The target was a GPP34 family phosphoprotein from Streptomycetaceae, and the binder was a nanobody (VHH).

Target sequence: MTLVIELRRGASTARTGRKSGPRPAAGVLERIVVDGELWAALETLGRHRLPTLADVDPYGETLLRGEAVDRMVRELEGSDLARLRGAESQAVSTLLAWGLRCRADRDLRIAFSGD

Starting nanobody: EVQLVESGGGLVQPGGSLRLSCAASGFTFNAFTNIGWVRRAPGKGEELVARLIRVIDTTYYADSVKGRFTISADISKNTAYLQMNSLRVEDTAVYYCARFKGYEFTSLDDAIWGQGTLVTVSS

The site was a mostly helical surface. Target Leu81, Ala82, Val92, Leu96, Ala97 and Leu100, with the loop residue Leu84, made it largely hydrophobic, while Ser89, Ser93, Glu77 and Arg103 supplied polar groups. Residues are numbered sequentially along each chain, without an antibody numbering scheme. All structures and binding outcomes were computed with a model, and none was measured.

In the starting complex, binder Phe32 in CDR1 lay against target Leu81, Leu84, Val92, Ser93 and Leu96. In CDR2, Val55 met target Ser93, Leu96 and Ala97, and Ile56 met Ala97 and Leu100. In CDR3, Tyr103 rested on target Glu77, Leu96 and Leu100 and made a backbone hydrogen bond to Glu77, while Glu104 formed a salt bridge with target Arg103. This design was the first baseline.

## Round 1: Phe32Leu and Tyr103Phe

Together, Phe32Leu and Tyr103Phe were predicted to weaken binding. The variant could not be placed reliably on the target, so its contacts were unknown. One replacement removed a ring from the hydrophobic surface and the other removed a hydroxyl, and either could have been responsible. The baseline was kept.

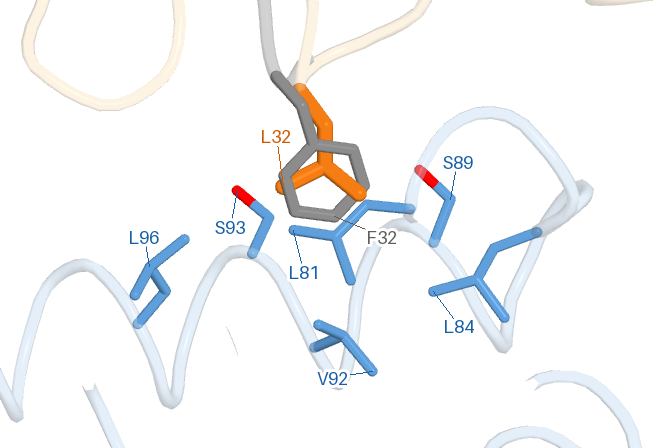
Phe32Leu, with the old side chain in gray, the new one in orange, and target Leu81, Leu84, Ser89, Val92, Ser93 and Leu96 in blue. Dashes in these pictures mark polar contacts in a single prediction; the text goes by what most predictions agree on, which may be fewer bonds.

## Round 2: Lys101Pro and Tyr103Leu

The CDR3 pair Lys101Pro and Tyr103Leu ranked lower than the baseline and was dropped. Binder Lys101 had only grazed target Glu77, whereas Tyr103 had been well engaged. No dependable pose emerged. Proline may have restricted the loop's shape, or leucine may have covered the surface less well than the ring.

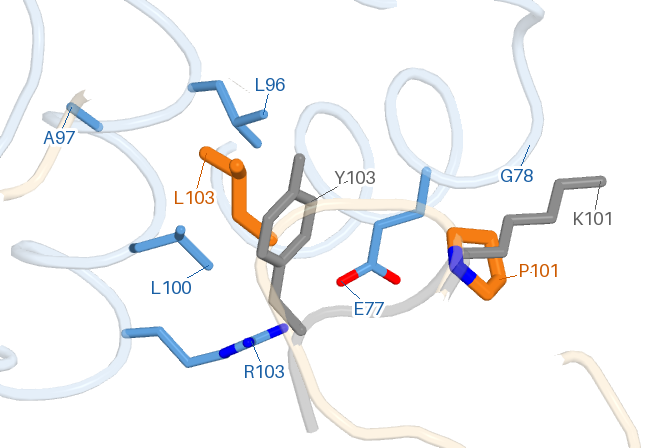
Tyr103Leu and Lys101Pro, overlaid on the earlier design's pose, near target Glu77, Leu96, Leu100 and Arg103.

## Round 3: Ala31Val

Predicted affinity increased with Ala31Val in CDR1. Alanine had scarcely reached target Ser89 and Ser93, but valine packed against Ser93, probably because its extra methyl groups filled a small gap beside binder Phe32. Although binder Val55 lost its contact with target Ala97, this variant became the baseline.

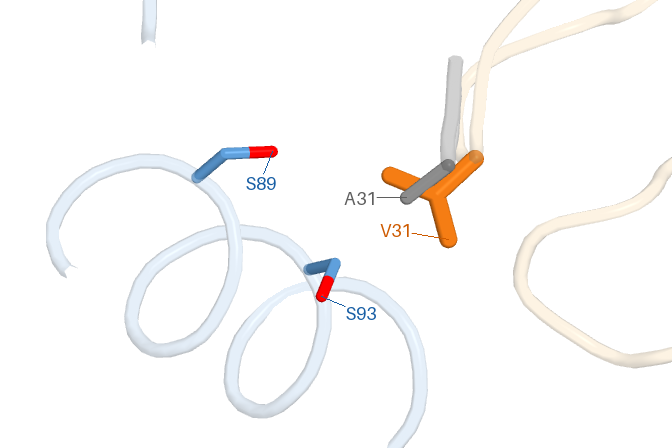
Ala31Val beside target Ser89 and Ser93.

## Round 4: Gly102Ala and Glu104Asp

With Gly102Ala and Glu104Asp in CDR3, the nanobody was predicted to bind much more tightly. Alanine, like glycine, only brushed target Glu77. The shorter Asp104 gave up the salt bridge and hardly touched target Arg103, but the backbone of binder Tyr103 gained a hydrogen bond to that arginine, and binder Val55 regained target Ala97.

Alanine may have stiffened the loop, or the shorter acid may have let the arginine approach the backbone. The two effects could not be separated, and both replacements were carried forward.

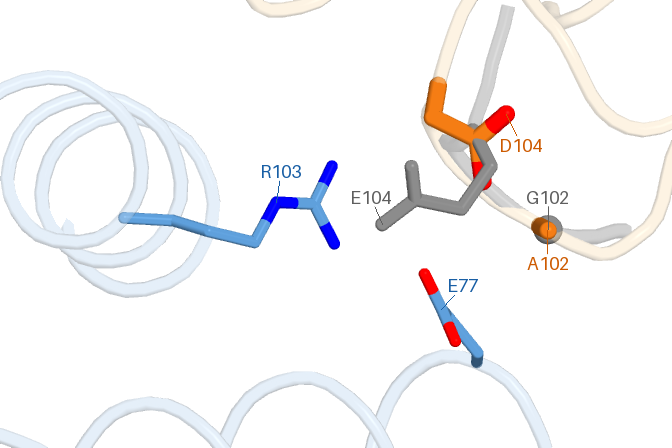
Glu104Asp and Gly102Ala with target Glu77 and Arg103.

## Round 5: Phe32Leu and Lys101Gln

Combining Phe32Leu with Lys101Gln was predicted to be strongly deleterious. In the baseline, binder Phe32 now reached target Ser89 as well as its original partners, and Lys101 lay against target Glu77. The variant had no trustworthy pose. Losing the ring, or a positive charge near the glutamate, could have contributed. Neither replacement was kept.

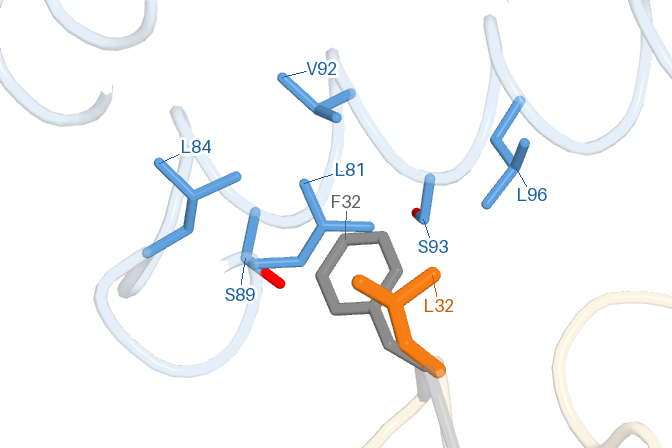
Phe32Leu, overlaid on the earlier design's pose, among target Leu81, Leu84, Val92 and Leu96.

## Round 6: Asn30Ile

Asn30Ile in CDR1 decreased predicted affinity and was set aside. Asparagine had made only glancing contact with target Leu81 and Ala82, whereas isoleucine packed against Ala82. The contacts did not explain the loss, but an added hydrophobic contact was evidently no guarantee of a higher rank.

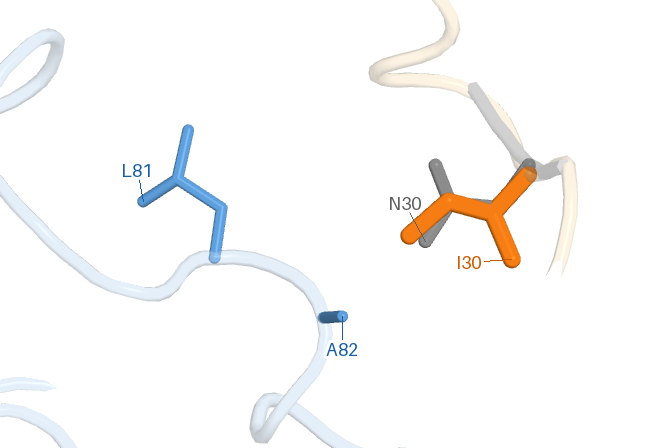
Asn30Ile next to target Leu81 and Ala82.

## Round 7: Val55Phe and Tyr103Phe

The variant with Val55Phe and Tyr103Phe ranked far lower, and the baseline stood. Its position on the target was uncertain. Binder Val55 had fitted against target Ser93, Leu96 and Ala97, where a phenyl ring may have been too bulky, though loss of the Tyr103 hydroxyl could also have mattered.

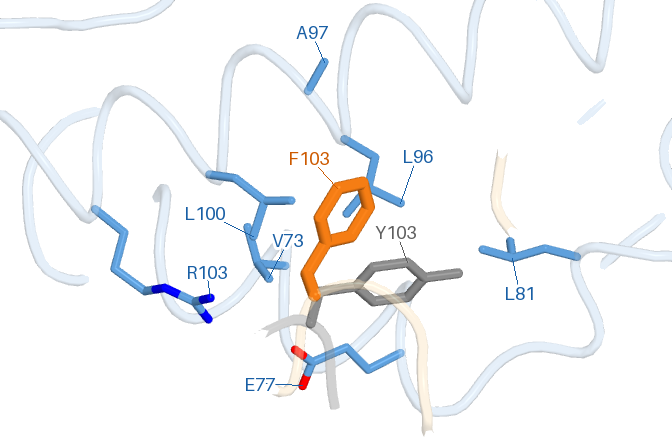
Tyr103Phe, overlaid on the earlier design's pose, near target Glu77, Leu96, Leu100 and Arg103.

## Round 8: Ala102Arg and Leu108Ile

Ala102Arg and Leu108Ile, both in CDR3, were predicted to strengthen binding. Arginine, like alanine before it, only skimmed target Glu77, and neither leucine nor isoleucine at binder position 108 touched the target consistently. Attraction between the arginine and the glutamate was plausible, but the contacts offered no clear explanation and neither replacement was tested alone. Both entered the baseline.

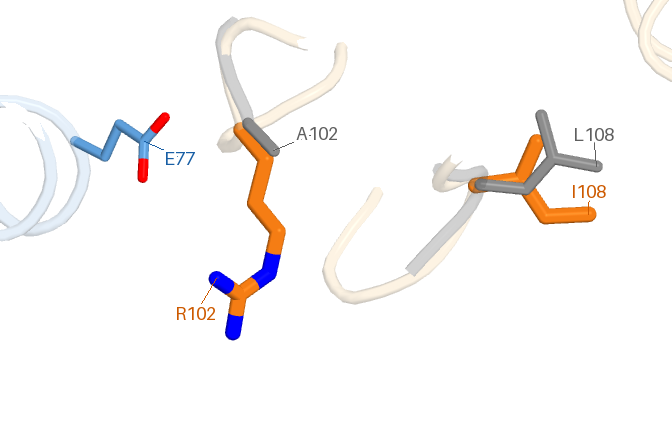
Ala102Arg and Leu108Ile, shown with target Glu77.

## Round 9: Phe32Tyr and Arg99Tyr

Predicted affinity decreased sharply with Phe32Tyr and Arg99Tyr. Binder Tyr32 still lay against target Leu81, Ser93 and Leu96, and it formed hydrogen bonds to Ser89 and to the backbones of Ser89 and Ser93. However, it no longer packed against Leu84 or Val92, and binder Val55 lost target Ala97. In CDR3, Arg99 had grazed target Ala82, while Tyr99 made no lasting contact.

The new hydrogen bonds may not have repaid the cost of burying a hydroxyl and losing nonpolar packing, although Arg99Tyr could have contributed too. The pair was discarded.

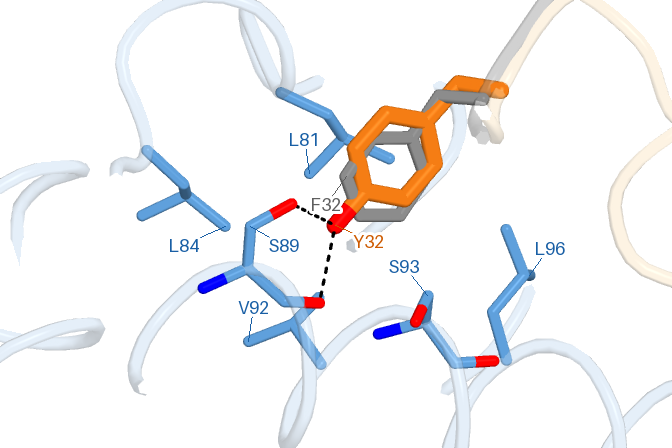
Phe32Tyr among target Leu81, Leu84, Ser89, Val92, Ser93 and Leu96.

## Round 10: Val55Thr and Tyr103Asn

Val55Thr with Tyr103Asn was predicted to weaken binding greatly and was not retained. No reliable complex was obtained. Both original residues had touched target Leu96, and both replacements reduced the nonpolar surface on offer, which probably suited this leucine-rich site poorly.

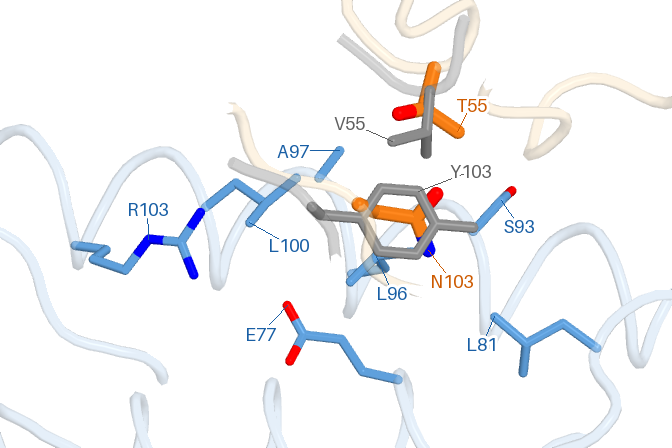
Tyr103Asn and Val55Thr, overlaid on the earlier design's pose, with target Glu77, Ser93, Leu96, Ala97 and Leu100.

## Round 11: Phe32Leu

On its own, Phe32Leu ranked far below the baseline. The nanobody shifted, leaving Leu32 on target Ser93, Leu96 and Ala97, away from Leu81, Leu84, Ser89 and Val92. Binder Val55 traded target Ser93 and Leu96 for Leu100 and Arg101, binder Ile56 reached target Ala104, and binder Val31 lost target Ser93.

This single replacement suggested that the phenyl ring held the nanobody in register, a role that the smaller, branched leucine could not fill despite being hydrophobic. Phe32 stayed.

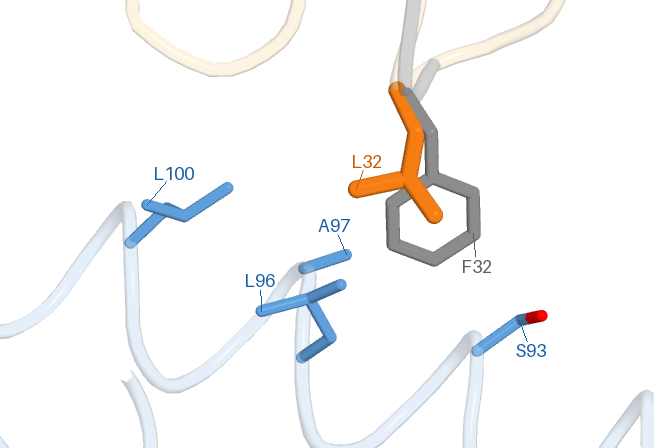
Phe32Leu, with the old binder overlaid on the new pose, beside target Ser93, Leu96, Ala97 and Leu100.

## Round 12: Phe32Trp and Lys101Asn

The nanobody carrying Phe32Trp and Lys101Asn was predicted to bind much more weakly. Tryptophan kept most of phenylalanine's partners and made a hydrogen bond to the backbone of target Leu81, but it lost Leu84, and binder Val55 lost target Ala97. Binder position 101 remained in marginal contact with target Glu77. The larger ring may have fitted less snugly, or the lysine's charge may have been missed. The baseline was unchanged.

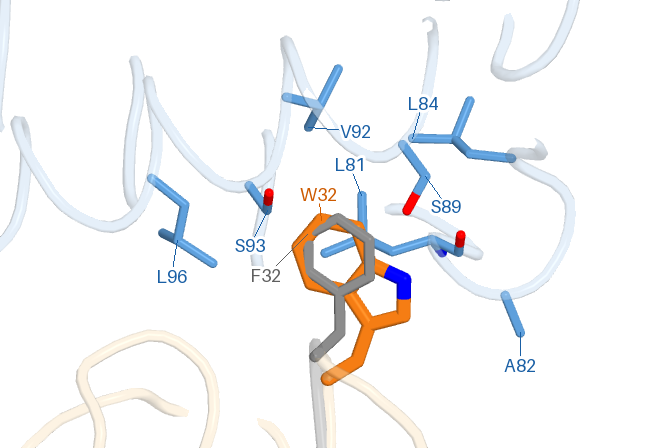
Phe32Trp with target Leu81, Ala82, Leu84, Ser89, Val92, Ser93 and Leu96.

## Round 13: Phe32Lys and Ile56Leu

A large decrease in predicted affinity followed Phe32Lys and Ile56Leu, so neither was adopted. The pose was too uncertain to interpret. Burying a charged lysine among the target's leucines would probably have been costly, while the effect of reshaping binder Ile56, which had met target Ala97 and Leu100, remained unresolved.

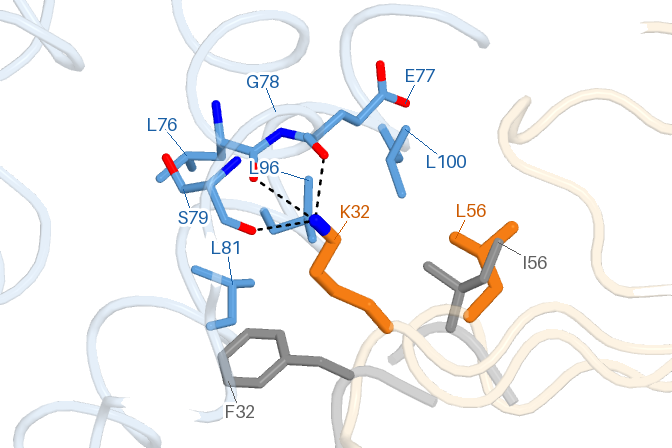
Phe32Lys and Ile56Leu, shown with target Leu76, Glu77, Leu81, Leu96 and Leu100.

## Round 14: Tyr103Leu

Tyr103Leu alone was predicted to be highly deleterious. Leucine preserved the backbone hydrogen bonds to target Glu77 and Arg103, along with the packing against Glu77, Leu96 and Leu100, so no lost partner accounted for the result. The broad, flat tyrosine ring may have covered those same residues more fully. Tyrosine remained in the baseline.

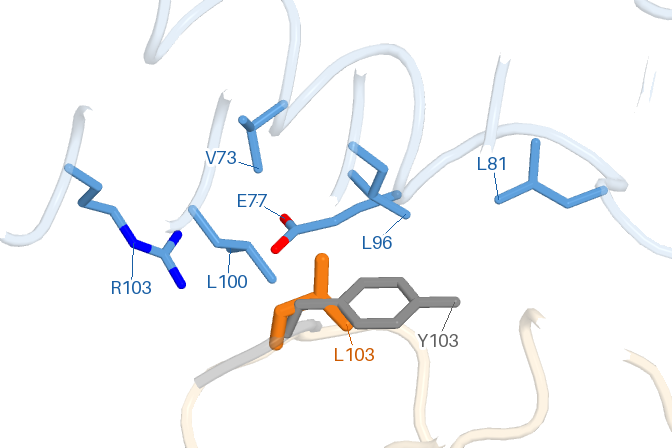
Tyr103Leu among target Val73, Glu77, Leu81, Leu96, Leu100 and Arg103.

## Round 15: Phe32Leu and Arg102Tyr

Pairing Phe32Leu with Arg102Tyr gave a variant that ranked much lower and was dropped. Binder Tyr102 packed against target Glu77, which arginine had only brushed, but the nanobody shifted again. Leu32 sat on target Ser93, Leu96 and Ala97, binder Val55 left Ser93 and Leu96 for Leu100, and binder Val31 lost Ser93. The resemblance to round 11 pointed to Phe32Leu as the likely cause.

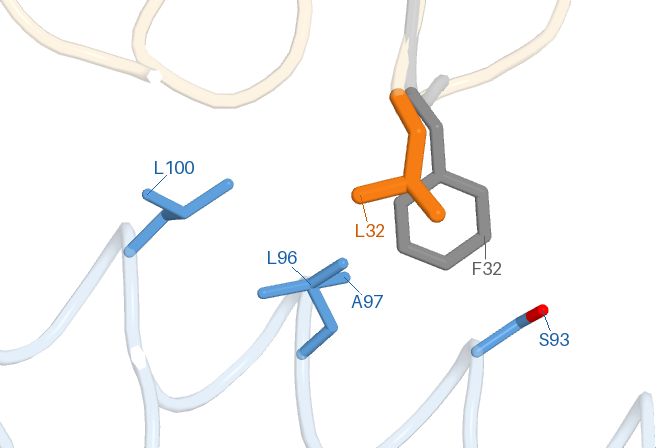
Phe32Leu, with the old binder overlaid on the new pose, near target Ser93, Leu96, Ala97 and Leu100.

## Round 16: Arg99Trp and Tyr103Val

Arg99Trp and Tyr103Val were predicted to weaken binding substantially, and the baseline was retained. The variant did not settle into a credible pose. Valine was probably too short to span target Glu77, Leu96 and Leu100 as tyrosine had. Binder Arg99 had hardly touched target Ala82, but a bulky tryptophan there could still have disturbed CDR3.

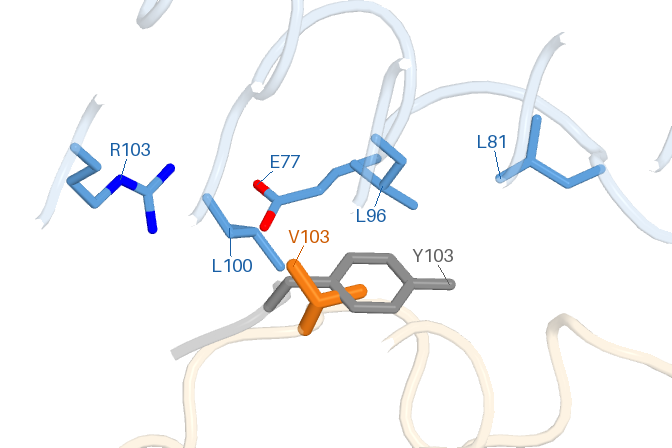
Tyr103Val with target Glu77, Leu81, Leu96, Leu100 and Arg103.

## Final design

The best design was that of round 8, which ranked far higher than the start. It carried Ala31Val, Gly102Arg (by way of alanine), Glu104Asp and Leu108Ile, and its interface was predicted with moderate confidence.

Final nanobody: EVQLVESGGGLVQPGGSLRLSCAASGFTFNVFTNIGWVRRAPGKGEELVARLIRVIDTTYYADSVKGRFTISADISKNTAYLQMNSLRVEDTAVYYCARFKRYDFTSIDDAIWGQGTLVTVSS

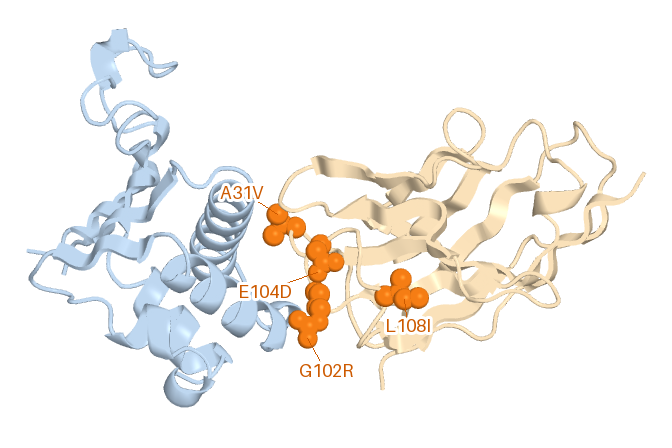
The final complex, with the target in pale blue, the binder in pale orange, and side chains that differ from the start as orange spheres.

## What the predictions favored

The predictions favored two aromatic anchors on the binder: Phe32 on the hydrophobic patch around target Leu81, Leu84, Val92 and Leu96, and Tyr103 across target Glu77, Leu96 and Leu100, with its backbone hydrogen-bonded to Glu77 and Arg103. Leucine alone at either position greatly decreased predicted affinity. Variants with tyrosine, tryptophan or lysine at 32, or phenylalanine, asparagine or valine at 103, also ranked lower, though each carried a second replacement. The aliphatic binder residues Val55 and Ile56 completed the packing, but neither was varied alone.

The predicted gains came from positions around the anchors. Valine was favored over alanine at binder position 31, as were Asp104 paired with Ala102 and then Arg102 paired with Ile108, and the starting salt bridge appeared dispensable. The changes to avoid were isoleucine at position 30 and anything that altered the size or polarity of the anchors, even when it brought new hydrogen bonds.